Designing a minibinder against a Saprospira CoA-binding domain-containing protein

The surface this binder covers combines a short, largely hydrophobic helix, the edge of a second helix, and a cluster of loops bearing tyrosines and basic side chains. It belongs to a CoA-binding domain-containing protein from Saprospira. The 93-residue minibinder meets it with two helices and the long loop between them.

Target sequence: MSTLIIGASSKPDRYAYEAARRLLAIGETVYPLGYRAGKTAGELDILTSIPADLAVDSITLYLRPELQEEYFEQIVALAPKRIIFNPGTENPAFQQRLQAALPQAEIMAACTLVLINLDQY

Starting binder: SIRRDILKVLAVNGDVARMGFAPEPEDDEALEGTTKRSQVQGAIEQLRRFLLRNAPSLIPLFLRLVRAYFRARAEAEFRAELARAGREWLDNN

Co-folded model of the target and the binder:
Amino acid sequence: MSTLIIGASSKPDRYAYEAARRLLAIGETVYPLGYRAGKTAGELDILTSIPADLAVDSITLYLRPELQEEYFEQIVALAPKRIIFNPGTENPAFQQRLQAALPQAEIMAACTLVLINLDQY
Amino acid sequence: SIRRDILKVLAVNGDVARMGFAPEPEDDEALEGTTKRSQVQGAIEQLRRFLLRNAPSLIPLFLRLVRAYFRARAEAEFRAELARAGREWLDNN
Repeated sequence: MSTLIIGASSKPDRYAYEAARRLLAIGETVYPLGYRAGKTAGELDILTSIPADLAVDSITLYLRPELQEEYFEQIVALAPKRIIFNPGTENPAFQQRLQAALPQAEIMAACTLVLINLDQY
Repeated sequence: SIRRDILKVLAVNGDVARMGFAPEPEDDEALEGTTKRSQVQGAIEQLRRFLLRNAPSLIPLFLRLVRAYFRARAEAEFRAELARAGREWLDNN
């Protein structure tokens, strides 16, 4: 399974960094997307743009609501099976628009680290 | 099994310990919408809902750890209580 992280960070104390580490540890393919180039989860390169032919099963957002709009079209184009809004990133209007554009996607508010710990990811 | 669910409670609280006592970032990269407080609160509520549905007998353990988290002054203090609670509950199950 594969996951795009939107809001990746090179700082080990950030939740997105730990999420990348844990997703790799459970055998997930991880594409970390962030504002600045760098390394996350040890030596994994942070992408600053979404590759043209990327396919992912899940998107997990660590991006604050006011910054999410610029990703709408790209998220729709990726058409993942699941989109996760982590605590502090919830955006009901944006989530509703995404659901309308992706009727078959599971769109949820959840902490990704808890999903992993509870064997629900 | 109850033992597996105890281990899940401990794992979630290990993450709460790690992230809840980390310094707030000084550098505002402006991208991450998650704060220490929002992540901890979200994790606690998500675990609570899981236990009420799947393992309500573990609610006392959950409440003990929530109280310990908010009383602790440092990560090490919370981790010490997490270890004590984990041993006690695993020994009895």

All structures and binding outcomes here are computational predictions, and none has been measured. Each candidate carries one or more mutations in the binder and is compared with the working design, the best one found up to that point.

1. E29Y scores about level with the working design. The loop glutamate only grazes target S9, K11 and R14, while the tyrosine rests against target R36. Binder A30 loses its backbone hydrogen bond to target R64, so gain and loss may cancel. The mutation is not kept.

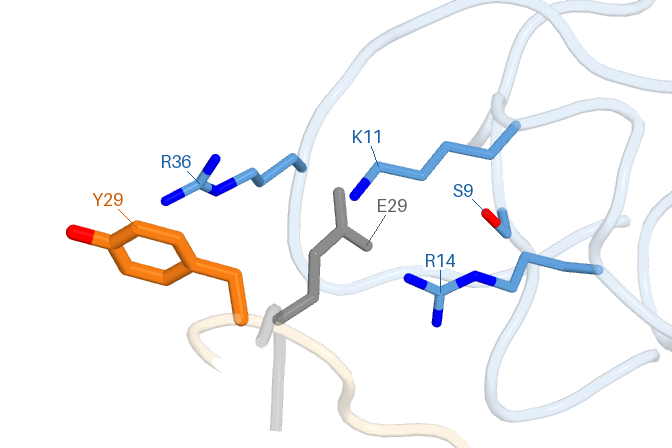
E29Y near target S9, K11, R14 and R36, with the old side chain gray, the new one orange and target residues blue. These views use one predicted model apiece and draw its polar contacts as dashes; a bond that most other predictions lack is treated as absent in the text.

2. Q46V scores far below the working design. In helix 2, the glutamine lies against target A110, C111 and V114 and hydrogen-bonds to the C111 backbone. Valine keeps the A110 and V114 contacts but cannot form that bond, and binder A11 and V12 lose touch with target N117. Even this hydrophobic patch seems to need a polar anchor.

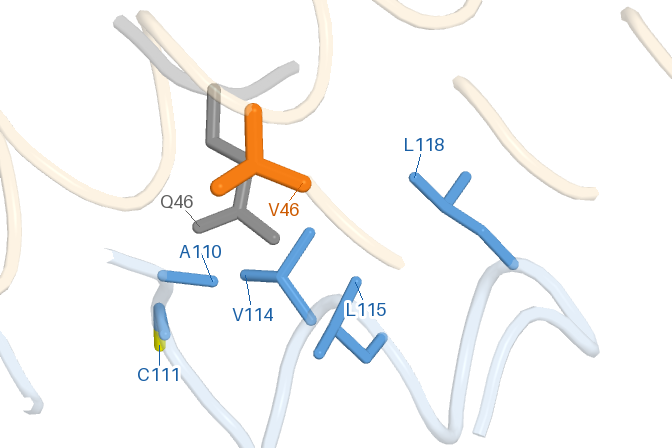
Q46V with target A110, C111, V114, L115 and L118.

3. With D15E, the candidate falls far below the working design. Both acids, in helix 1, form a salt bridge with target R22 and a hydrogen bond with N117, close to the like-charged E18. Glutamate also reaches target L113. In the loop, binder T34 gains a bond to target P87, but G33 loses its backbone bond to target Y62. The extra methylene may disturb how the binder sits.

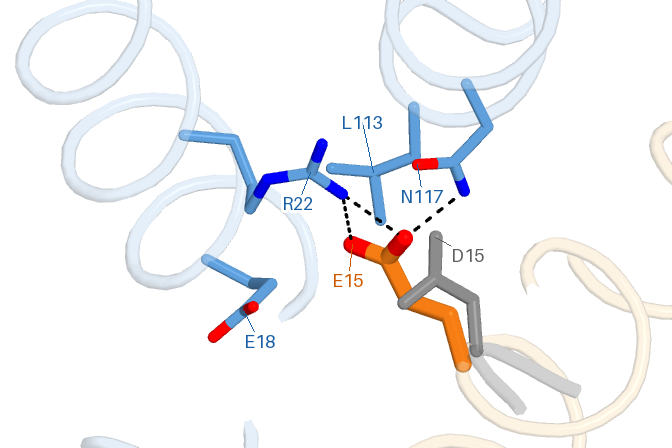
D15E among target E18, R22, L113 and N117.

4. V40W also scores far below. The helix 2 valine brushes target Y15, whereas tryptophan finds no lasting partner. Binder L31 gains contact with target G7, but binder A30 and G33 lose their backbone bonds to target R64 and Y62, suggesting that the large ring displaces the loop.

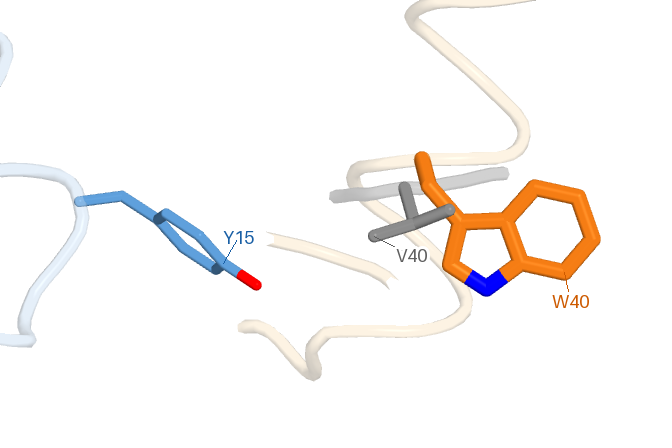
V40W beside target Y15.

5. F50Y scores above the working design and is carried forward. Either ring, in helix 2, leans on target L118. The added hydroxyl may suit a partly exposed edge, but the contacts do not explain the gain.

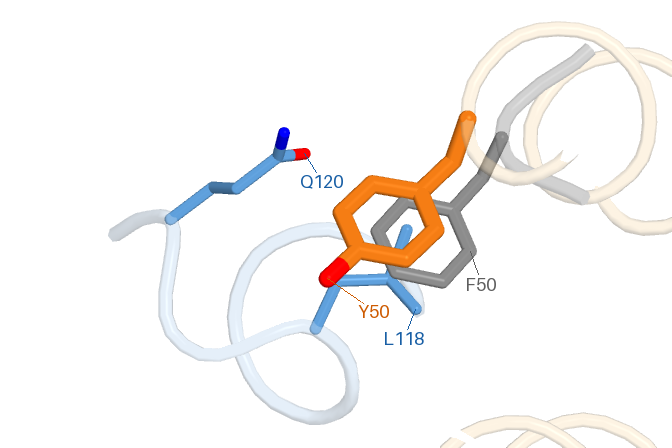
F50Y with target L118 and Q120.

6. G33W+T34I+A43M lands far below the working design. Originally, G33 bonds backbone to backbone with target Y62, T34 skims the target around Y15 and P87, and A43 just reaches target V114. None of the larger replacements holds a contact. The binder shifts, and helix 1 loses contacts with target V114, N117 and L118. Crowding is plausible, though no single mutation can be blamed.

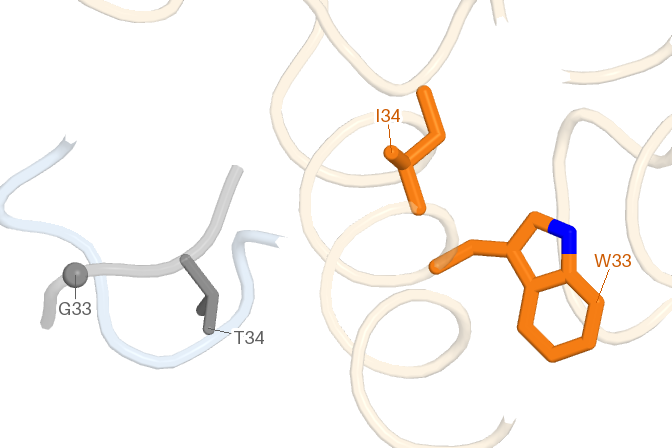
T34I and G33W, with the old binder laid onto the new pose and no target residue close enough to draw.

7. A43L scores far below the working design. Where the helix 2 alanine hardly meets target V114, leucine presses against both V114 and C111. More contact need not mean a better fit: this gap probably has room only for a small side chain, which would also fit the methionine result.

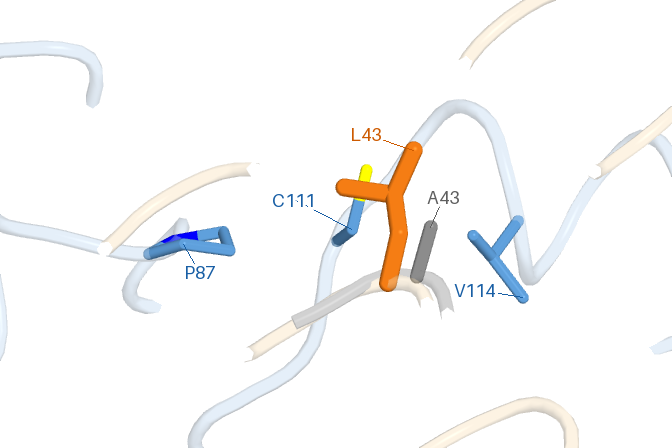
A43L facing target P87, C111 and V114.

8. P25H leaves the score essentially unchanged. The loop proline sits against target D13 and R14. Histidine gives up R14 but hydrogen-bonds to D13, apparently an even trade, and proline stays.

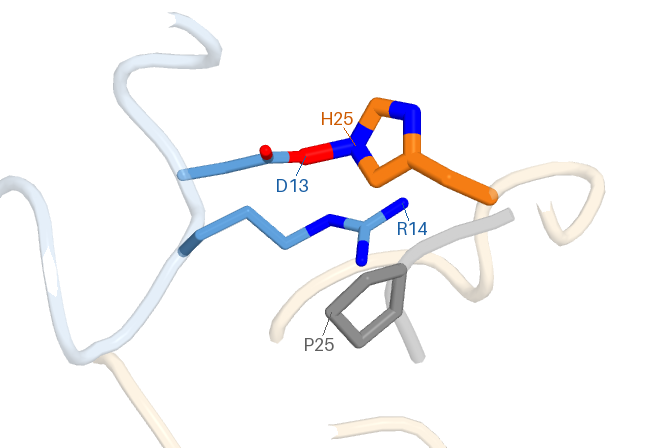
P25H next to target D13 and R14.

9. K8M+E26D+L31M comes in far below the working design. In helix 1, methionine keeps the lysine's contact with target L118 but loses its salt bridge to D119. In the loop, D26 pairs with target K11, where E26 had no partner. M31 retains the backbone bond to target R64 and the contacts with Y35 and L63, exchanging L67 for G7, G34 and Y71. The lost salt bridge is one suspect, but the effects cannot be separated.

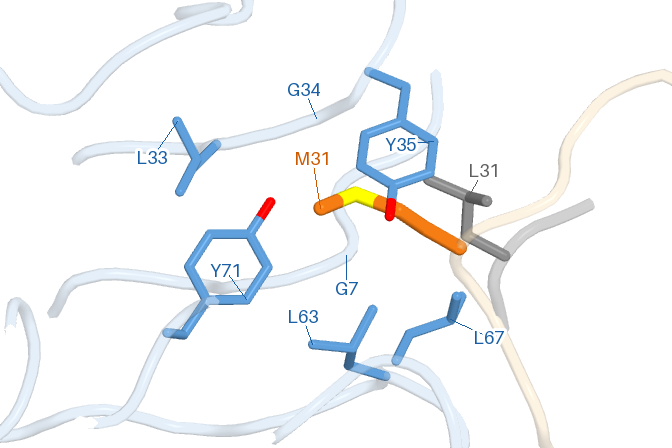
L31M among target G7, L33, G34, Y35, L63, L67 and Y71.

10. D28W scores far below the working design. The loop aspartate has no stable target contact, and with tryptophan the binder cannot be placed reliably at all. A bulky ring may suit this acidic loop poorly, but no contacts are available to confirm that.

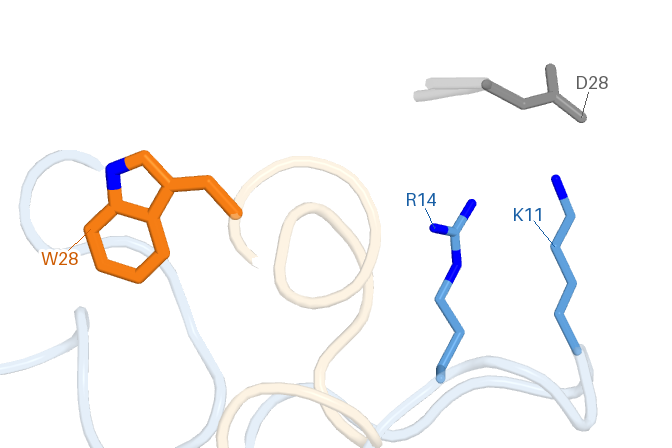
D28W laid onto the earlier design's pose, near target K11 and R14.

11. L31G scores above the working design and is adopted alongside F50Y. Glycine surrenders the leucine's contacts with target Y35, L63 and L67, yet keeps the backbone bond to R64. Binder A30 loses its bond to target R64, while binder D28 and E32 gain salt bridges with target R64 and R14, respectively. A more flexible, less bulky loop may let its acids reach these arginines.

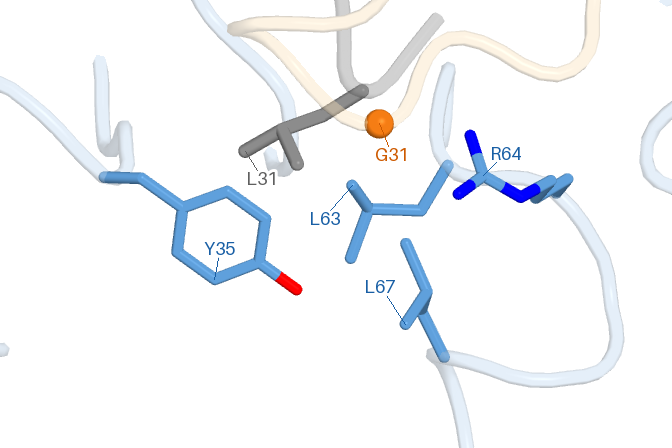
L31G with target Y35, L63, R64 and L67.

12. K36R scores on a par with the working design and is not kept. Both basic side chains, at the start of helix 2, only graze target Y15, so the swap changes little locally. Binder V12 loses contact with target L118 at no evident cost.

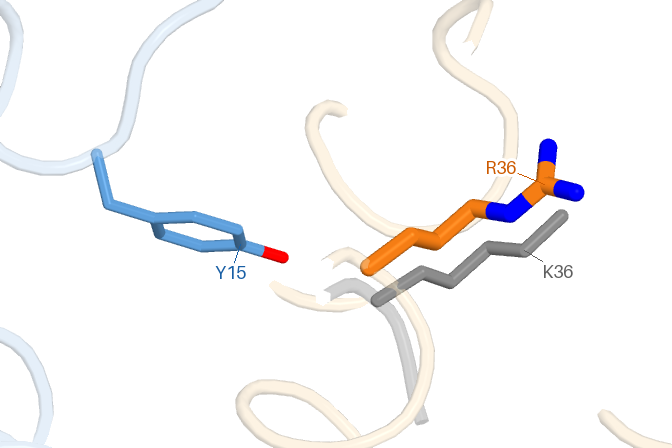
K36R beside target Y15.

13. K8L+A11S+T35Y drops far below the working design. Leucine still meets target L118 but cannot pair with D119, serine loosens the contact with target N117, and the loop tyrosine loses threonine's faint touch on target Y15. Binder V12 also parts from target V114 and L118, and binder S38 from the target P87 backbone. The K8 salt bridge is again missing, though again among other changes.

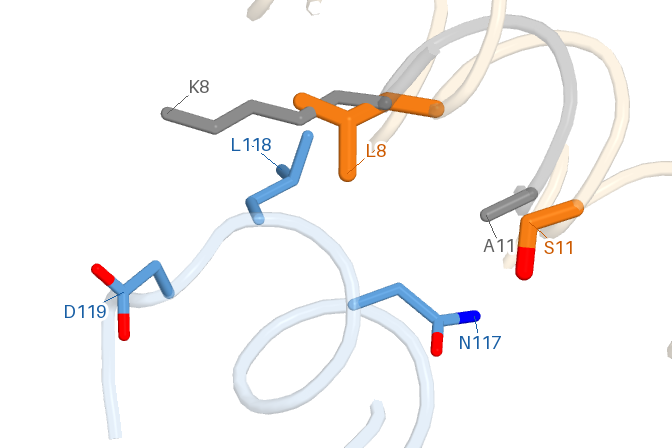
K8L and A11S with target N117, L118 and D119.

14. E32K scores below the working design. The loop glutamate forms a salt bridge with target R14, whereas lysine lies against target R64. Binder D28 loses its salt bridge to that arginine, and binder G31 and G33 lose their backbone bonds to target R64 and Y62. A positive charge amid these arginines probably unsettles the loop.

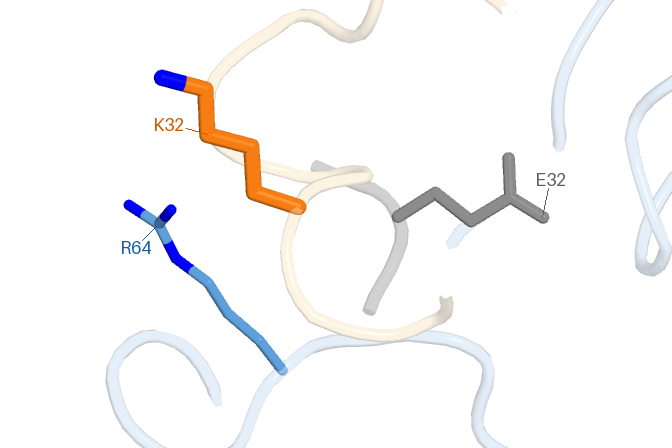
E32K near target R64, with the old binder laid onto the new pose.

15. G42H puts the candidate far below the working design. The helix 2 glycine just skirts target P87. Histidine contacts both P87 and A110, but binder S38 loses its hydrogen bond to the target P87 backbone. The ring likely props the helix away from the surface.

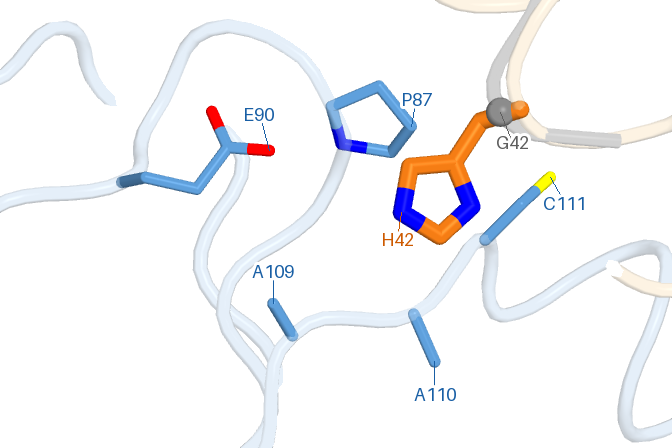
G42H facing target P87, E90, A109, A110 and C111.

16. T34S+Q39M+E45A scores above the working design, and all three mutations are carried forward. Serine preserves the loop threonine's contact with target Y15 and its hydrogen bond to the P87 backbone. In helix 2, methionine lies against target Y15 and P87, as glutamine did, while position 45 touches the target in neither form. Binder E32 loses its salt bridge to target R14. A nonpolar chain may suit the two rings better, but no mutation can be credited alone.

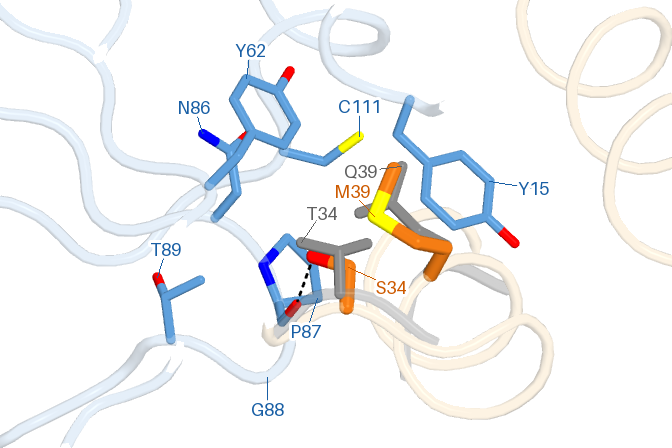
T34S and Q39M with target Y15, Y62, N86, P87, G88, T89 and C111.

17. E32T scores about the same as the working design and is not adopted. Glutamate lies against target R14 and Y15 and bonds to the Y15 backbone; threonine only brushes target R14, Y62 and R64. Binder E29 may compensate, trading its salt bridge with target R36 for one with R14 and a hydrogen bond to S9. Position 32 thus seems to tolerate a neutral residue better than a positive one.

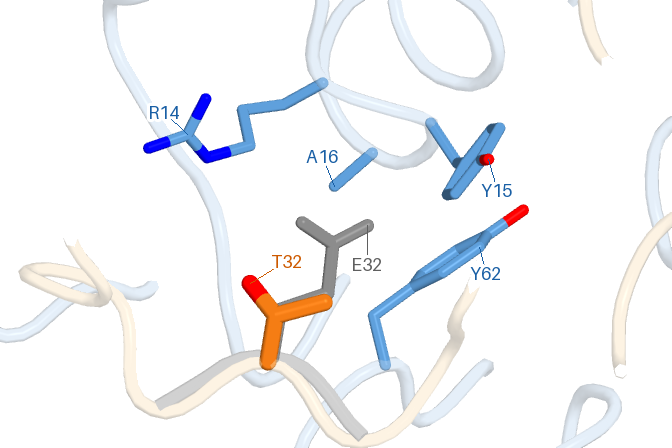
E32T near target R14, Y15, A16 and Y62.

The best design is candidate 16, which carries L31G+T34S+Q39M+E45A+F50Y. It scores far above the starting binder, and its interface is predicted with confidence.

Final binder: SIRRDILKVLAVNGDVARMGFAPEPEDDEAGEGSTKRSMVQGAIAQLRRYLLRNAPSLIPLFLRLVRAYFRARAEAEFRAELARAGREWLDNN

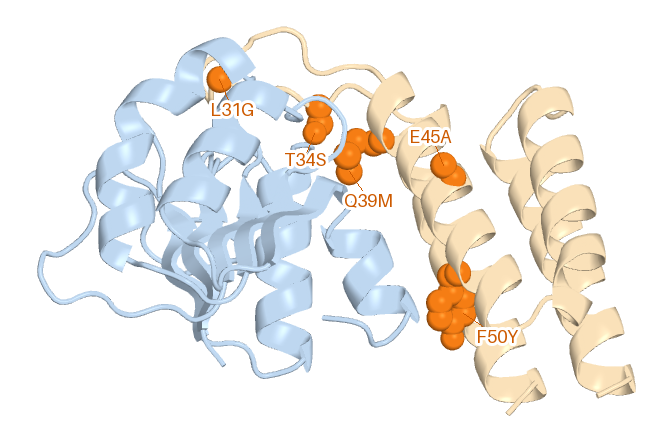
The final complex, with the target pale blue, the binder pale orange and side chains that differ from the start as orange spheres.

Along the target's hydrophobic helix, the predictions favor nonpolar contact framed by well-placed polar groups. Binder V12 covers target V114 and L118, and tyrosine at 50 does better than phenylalanine against L118. Binder Q46 bonds to the target C111 backbone, and the short acid D15 links target R22 and N117. Binder K8 pairs with target D119 and looks worth keeping, although it is never mutated alone.

Across the target's loops, the predictions favor a flexible, acidic binder loop, with D27, D28 and E29 meeting target K11, R14, R36 and R64. Glycines at 31 and 33 make backbone bonds to target R64 and Y62. Binder S34 and S38 bond to the target P87 backbone, and binder M39 lies against target Y15 and P87.

The predictions argue against added bulk at binder positions 28, 40, 42 and 43, a longer acid at 15, a positive charge at 32 and the loss of the polar group at 46. On this surface, preserving hydrogen bonds to the target's backbone appears to matter more than adding side-chain contacts.